Nanobody variants against an EF-Tu C-terminal domain protein from Chryseobacterium

The surface this nanobody covered was mostly loop: a hydrophobic patch of proline, leucine and phenylalanine, bordered by acidic side chains and a short stretch of strand. It belonged to a Chryseobacterium protein containing a translation elongation factor EFTu/EF1A C-terminal domain, and the sequence used may be only one domain of that protein.

Target: MEKHLLHFKAQINYFSTERGGLITPVSTGYRSEIKFPFELNSYIAIQNFADTDLIFPGDLASVNITLMNAEPFLEKLYKGMDFQLSDNSGIIADGIVTEVYKG

Starting nanobody: EVQLVESGGGLVQPGRSLTLSCAASGFIDDSDVLGWYRQAPGKQRELVALIIFGRWMYADSVKGRFTISRDNAKNSIYLQMNSLRPEDTALYYCAKLLFDSNGRFDEDYAYWGQGTQVTVSS

Folding the sequences together gives this model.
Amino acid sequence: MEKHLLHFKAQINYFSTERGGLITPVSTGYRSEIKFPFELNSYIAIQNFADTDLIFPGDLASVNITLMNAEPFLEKLYKGMDFQLSDNSGIIADGIVTEVYKG
Amino acid sequence: EVQLVESGGGLVQPGRSLTLSCAASGFIDDSDVLGWYRQAPGKQRELVALIIFGRWMYADSVKGRFTISRDNAKNSIYLQMNSLRPEDTALYYCAKLLFDSNGRFDEDYAYWGQGTQVTVSS
Repeated sequence: MEKHLLHFKAQINYFSTERGGLITPVSTGYRSEIKFPFELNSYIAIQNFADTDLIFPGDLASVNITLMNAEPFLEKLYKGMDFQLSDNSGIIADGIVTEVYKG
Repeated sequence: EVQLVESGGGLVQPGRSLTLSCAASGFIDDSDVLGWYRQAPGKQRELVALIIFGRWMYADSVKGRFTISRDNAKNSIYLQMNSLRPEDTALYYCAKLLFDSNGRFDEDYAYWGQGTQVTVSS
């Protein structure tokens, strides 16, 4: 698997299945859509789980994120910025940026 | 290179219990993601229970009634089904889950057993 530069760390609340979130566990490297408030574009977020190989529905985790094709947006990132993750089933998580990495 | 064979299905009355077994012919270890799925006629296959590394999860519809367990010495996993309801009627599959390059479960690449029928007549 190709390694990508990490852009930020976030605390992410992955919704339980009964909340309409994840149906099954996901492995590190999980790719989902990410959308930030007031940002017209959405991006793909590669989610690198620091402390585990799997995230289960309902887990709260600290996650390292790489945004794909988001270079013009990266300078807008800041600690405390919230966001949502989604996949084909809808919104599956919310999160808050806890650390922005200097490239 | 793993084969999974389910057993223990049958016809039972509502409120009764069954234990399903799944024997693997290849090696399974603690890192494998193993589970039970079920498919009722005309419905999509749905997750019932998963187990890995001392973690497990259950579908909401079976929580408190079903218990997944694993015996590595016998290369097997089990599903204890208590308080069975007609809605539990389905073909039950044992599975070893594989994840795709996007970190999602991909049913096309999982190892599946042939299934064992559970019928709960009201």

Numbering is sequential along each chain and follows no antibody scheme. All structures and changes in binding were computed, and none was measured at the bench.

In the starting model, the binder's CDR2 residues L50, I52, R55 and M57 lay across target P25, L54, F56 and P57, with R55 also forming a salt bridge to target D59. From CDR3, F99 rested on target P25, S27 and L54, while N102 and G103 made backbone hydrogen bonds to target R31 and S27, respectively. Framework residues D60 and K63 sat beside target E18. A script chose the substitutions, applying each trial's set to the running best.

1. With R55V+N102F, predicted binding dropped sharply. In CDR2, R55 had lain against target F56 and paired with D59, while N102 in CDR3 had bonded to the backbone of target R31. The variant could not be placed reliably, so its contacts were unknown. Valine cannot form a salt bridge, which was a plausible cost, but the phenylalanine may have contributed too.

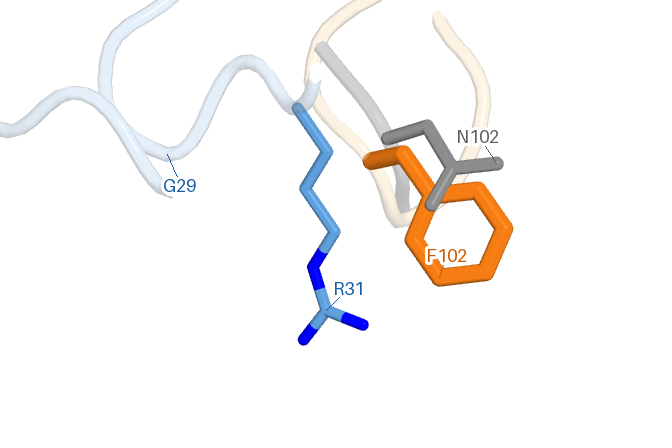
N102F beside target G29 and R31, with the old side chain gray, the new one orange and target residues blue. These views use one predicted model apiece and draw its polar contacts as dashes; the description keeps to bonds found in a majority of the models.

2. Versus the running best, M57W+R104Y was predicted to be a far weaker binder. M57 in CDR2 had fitted among target P25, F56 and P57, and R104 in CDR3 had leaned on target Y30. No trustworthy arrangement of the complex emerged. A rigid indole may have been too bulky for the methionine's place, although its effect could not be separated from losing the arginine.

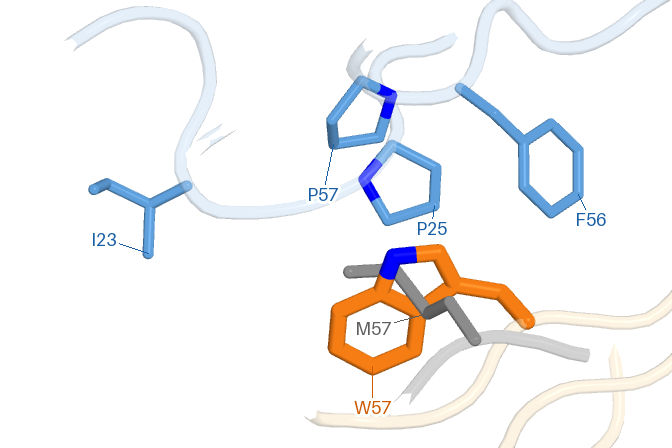
M57W with target I23, P25, F56 and P57.

3. Variant V33L+F99P behaved as an improved binder in the model and became the running best. V33 in CDR1 had only grazed target L54, whereas the longer leucine reached target P25. In CDR3, P99 kept the phenylalanine's contact with target S27 but gave up P25 and L54. Binder F105 gained contacts with target P25 and V26, and binder R104 formed a salt bridge with target D87. The new packing may have outweighed the lost ring, but neither substitution could be credited alone.

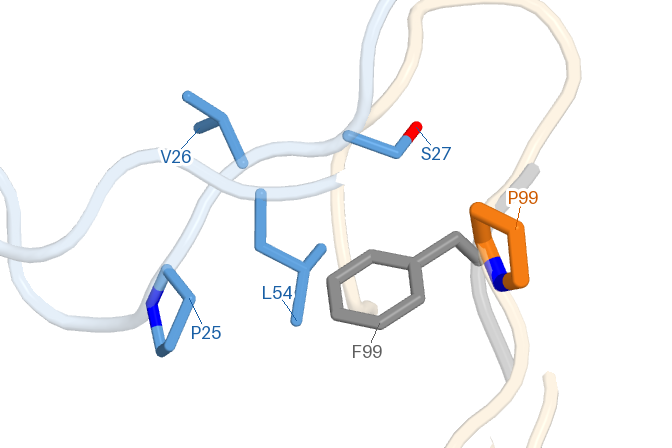
F99P with target P25, V26, S27 and L54.

4. For L33F+G103Y, computed affinity was far down. F33 touched target P25 as the leucine had. In CDR3, Y103 retained the glycine's backbone bond to target S27 and added packing against target M1, S27, G29 and Y30. Binder F105 gained a hydrogen bond to target T24, while binder L50 lost target P25. The contacts did not readily explain so large a fall, though accommodating two new rings may have strained the loops.

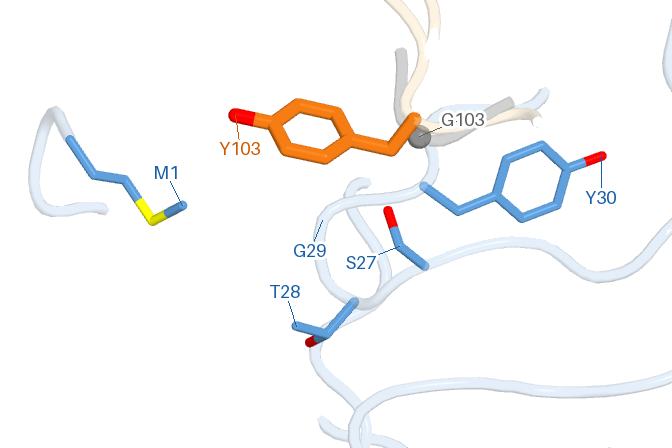
G103Y with target M1, S27, T28, G29 and Y30.

5. Given R55Y, modelled binding fell steeply. The arginine had offered both packing against target F56 and a positive charge for target D59. Tyrosine could in principle supply the packing but not the charge, and the variant found no dependable binding position. This single substitution showed that the arginine mattered, probably in part through its salt bridge.

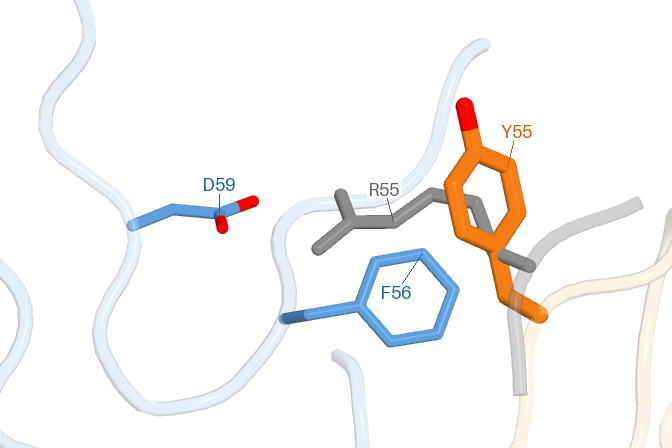
R55Y with target F56 and D59.

6. Against the running best, N102P was expected to be the weaker binder. The asparagine had packed against target R31 and bonded to its backbone, whereas proline touched target G29 instead. The salt bridges from binder K63 and R104 to target E18 and D87 also disappeared. Proline lacks an amide hydrogen and restricts the main chain, and either property could have broken the backbone pairing.

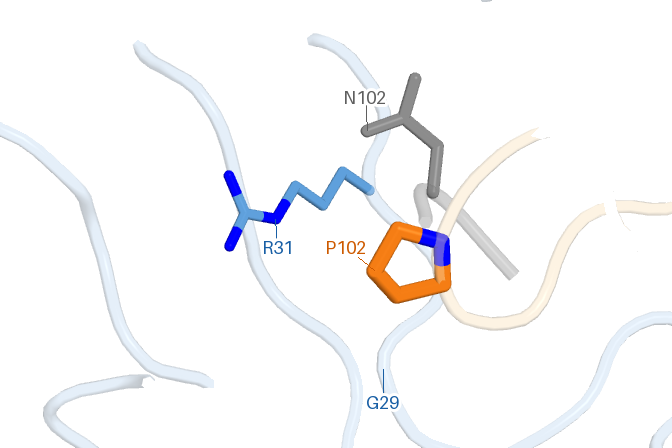
N102P with target G29 and R31.

7. Variant L97I was modelled as a compromised binder. Neither side chain at this CDR3 position made lasting contact with the target. Elsewhere, binder F53 gained target L54, while binder L50 and D60 lost target P25 and E18, respectively. The effect was presumably indirect, perhaps because branching nearer the backbone altered how the loop was supported.

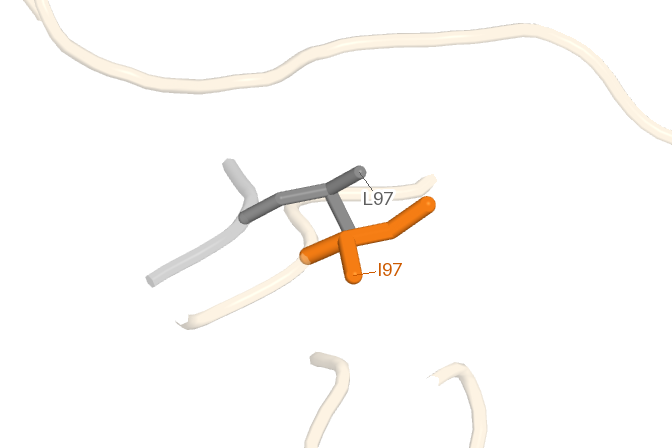
L97I, with no target residue near enough to be drawn.

8. With L50F, predicted affinity went down. The CDR2 leucine had touched target P25, and the ring reached target F56 as well. However, binder M57 lost target P25 and binder F105 lost target S27, even as binder F53 picked up target L54. The larger side chain seemed to win its extra contact by crowding its neighbours.

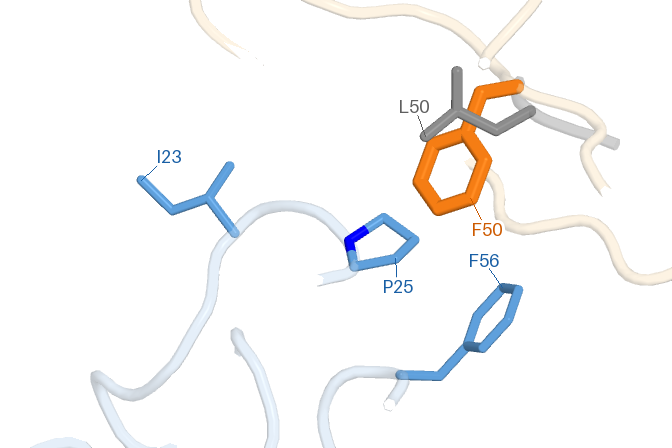
L50F with target I23, P25 and F56.

9. Given F105K, computed binding dropped a long way. In the running best, this CDR3 phenylalanine had spread over target P25, V26, S27 and L54. The lysine variant gave no reliable complex to inspect. Exchanging a broad ring for a charge over such a largely nonpolar surface probably sacrificed packing and made it costlier to shed water.

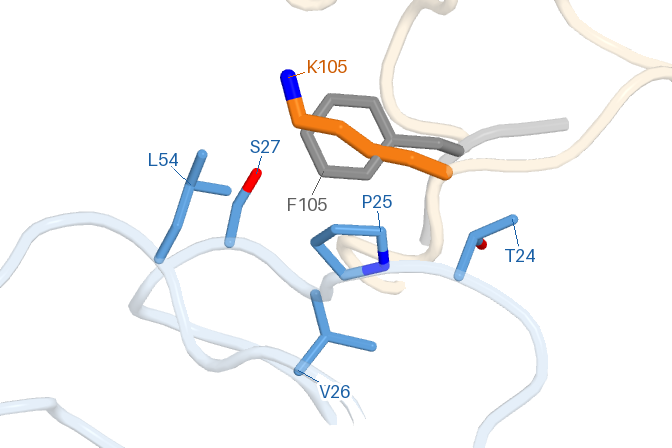
F105K with target T24, P25, V26, S27 and L54.

10. Compared with the running best, R55K+G103V was predicted to bind much more weakly. K55 preserved the contact with target F56 and the salt bridge to D59, adding a hydrogen bond to the target L54 backbone. V103 kept its backbone bond to target S27 and packed against S27 and Y30. Yet the binder shifted, and its N102 lost the backbone bond to target R31, while its M57 and K63 parted from target P25 and E18. A branched residue in place of glycine may have caused the shift, though the lysine could not be excluded.

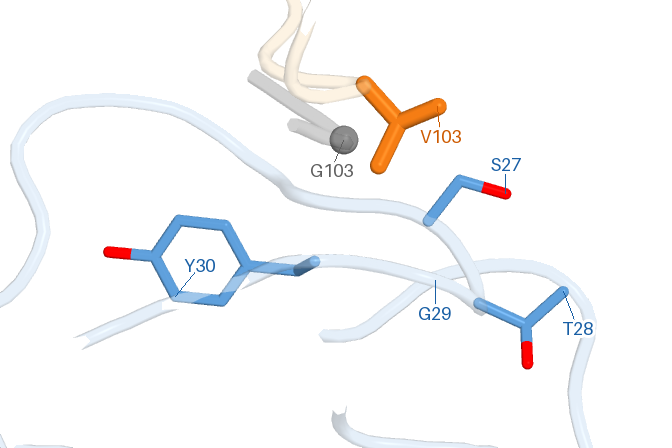
G103V with target S27, T28, G29 and Y30.

11. Variant L33I+M57F behaved as a severely compromised binder in the calculation. I33 gave up the leucine's contact with target P25 and only brushed L54. F57 kept the methionine's partners, target P25, F56 and P57, and added T24, while binder D60 came away from target E18. Poorer reach from CDR1, a stiffer side chain in CDR2, or both could have been responsible.

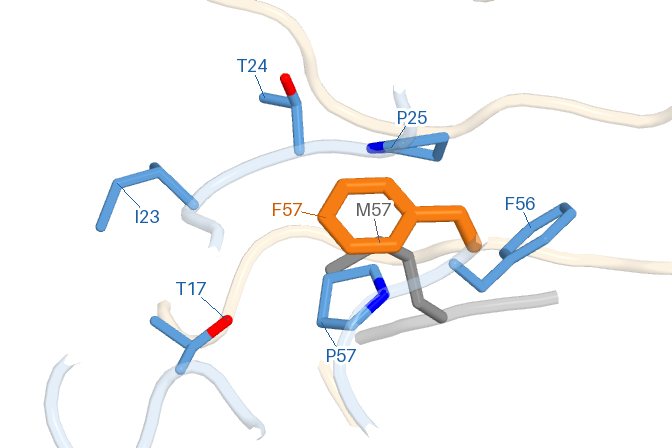
M57F with target T17, I23, T24, P25, F56 and P57.

12. For I52W+P99F, predicted affinity was up, and both substitutions were carried forward. In CDR2, tryptophan covered target L54 and F56 as isoleucine had, and extended to D53. Restoring F99 widened the proline's contact with target S27 to include P25, V26 and L54. Binder F105 moved off target P25, V26 and S27 and onto T24. Two broad aromatic faces plausibly covered the patch more fully, although their separate shares were unknown.

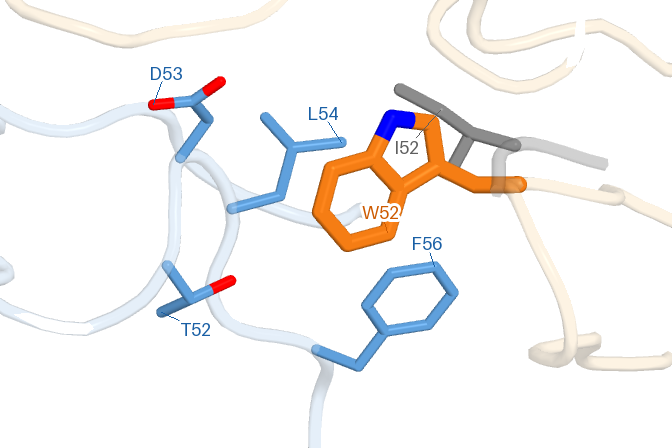
I52W with target T52, D53, L54 and F56.

13. With F105Y, modelled binding dropped. Both rings lay against target T24, and no other contact changed, so the contacts offered no explanation. One possibility was that the added hydroxyl lost some water without finding a hydrogen-bonding partner, which would agree with the earlier result for lysine here.

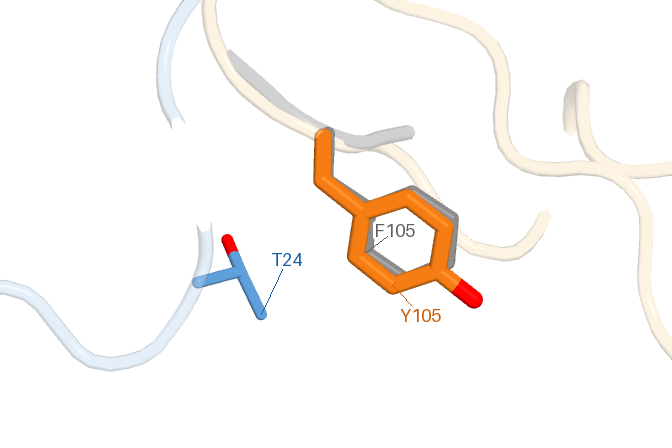
F105Y with target T24.

14. Versus the running best, L50W+W52Y was expected to be by far the weaker binder. W50 added target T24 and F56 to the leucine's contact with P25, while Y52 kept target L54 and F56 but no longer reached D53. Binder M57 lost target P57, and binder D60 lost target E18. As with L50F, a ring at binder position 50 appeared to disturb the methionine, and the smaller ring at 52 may have added to the loss.

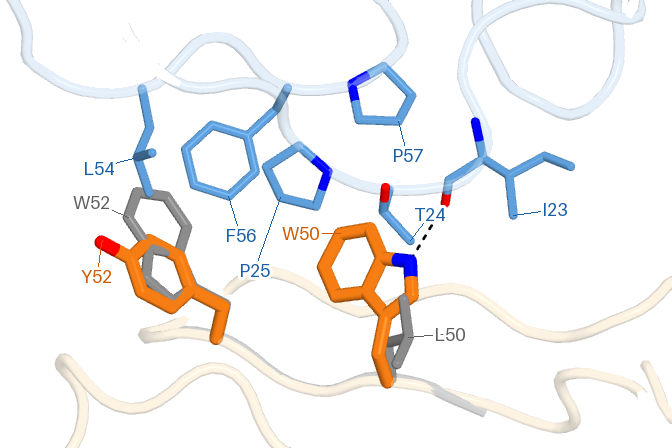
W52Y and L50W, with the old binder laid onto the new pose, beside target I23, T24, P25, L54, F56 and P57.

15. Variant Y109A was modelled as an improved binder and became the running best. Neither tyrosine nor alanine at this CDR3 position held a steady contact with the target, so the interface did not account for the gain. Removing the ring may have let the loop settle more easily into its bound shape, but that remained conjecture.

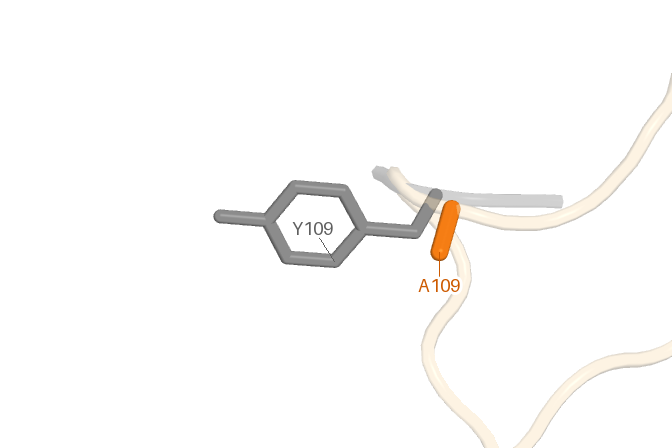
Y109A, with no target residue near enough to be drawn.

16. With G103I+R104L, computed affinity was sharply down. G103 had bonded to the backbone of target S27, and R104 had lain on target Y30 while hydrogen bonding to the R31 backbone. I103 made no lasting contact, and L104 merely skimmed target T24 and P25. The binder shifted, drawing its L33 and F99 off target P25. CDR3 had apparently lost its hold along the strand, through either substitution or both.

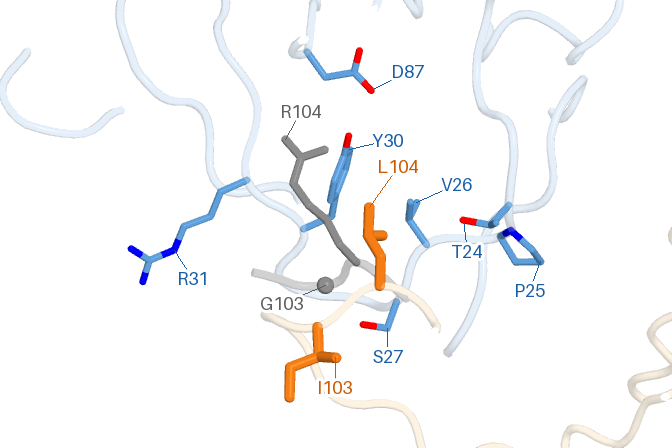
R104L and G103I with target P25, S27, Y30, R31 and D87 among the residues drawn.

17. Given N102D, predicted binding stayed about level, and the running best was kept. Aspartate preserved the asparagine's backbone bond and packing with target R31 and added a salt bridge to it. The new pair brought no evident benefit, perhaps because the attraction only just repaid the cost of taking water from the two charges.

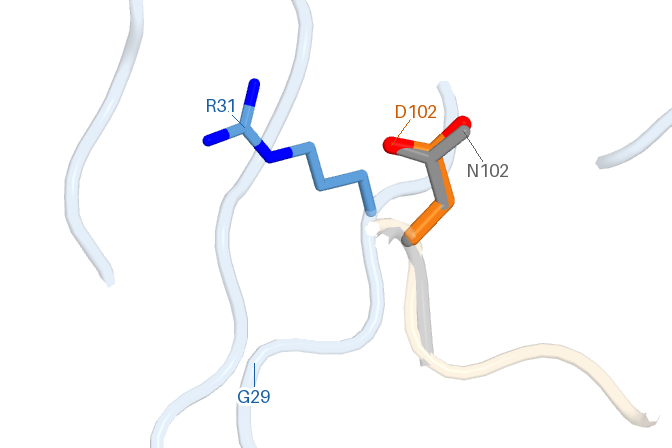
N102D with target G29 and R31.

18. Against the running best, N102S was predicted to be about as good a binder, and it was not carried forward. Serine lost the asparagine's packing against target R31 but retained the backbone bond. Taken with the aspartate and proline variants, this suggested that the main chain did most of the work at this position.

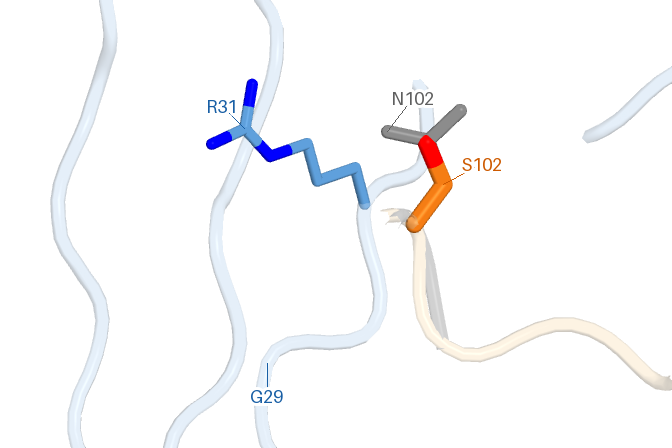
N102S with target G29 and R31.

The best design overall came from trial 15. It differed from the start by V33L+I52W+Y109A, binder position 99 having returned to phenylalanine. Its interface was modelled with confidence, and its predicted binding was far better than that of the starting nanobody.

Final nanobody: EVQLVESGGGLVQPGRSLTLSCAASGFIDDSDLLGWYRQAPGKQRELVALIWFGRWMYADSVKGRFTISRDNAKNSIYLQMNSLRPEDTALYYCAKLLFDSNGRFDEDAAYWGQGTQVTVSS

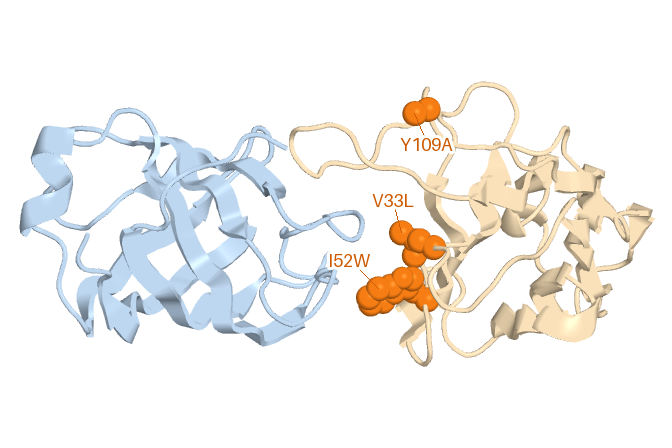
The whole final complex, with the target pale blue, the binder pale orange and the side chains that differ from the start as orange spheres.

The predictions favored a binder that covered target P25, L54 and F56 with hydrophobic side chains of well-matched size. That meant leucine at binder positions 33 and 50, flexible methionine at 57, and aromatic rings at W52 and F99, with F105 alongside on target T24. Several of these preferences rested on paired substitutions. At the rim, they favored binder R55 reaching target D59, and the untested framework residue K63 paired with target E18. Along the strand and the loop leading into it, the best design made backbone bonds from binder 102 and G103 to target R31 and S27, with binder R104 lying on target Y30. Asparagine, aspartate and serine served about equally at 102. Away from the interface, alanine was preferred to tyrosine at binder 109, and leucine to isoleucine at 97.

The binder changes to avoid, by these predictions, were rings at 50, proline at 102, a hydroxyl or positive charge at 105, and replacement of R55. Rings at 57 and replacements of G103 or R104 also fared badly, though only ever tested in pairs. Added bulk often made new contacts while lowering predicted binding, so the models favored filling the hydrophobic patch only as far as the neighbouring side chains and the CDR3 backbone bonds allowed.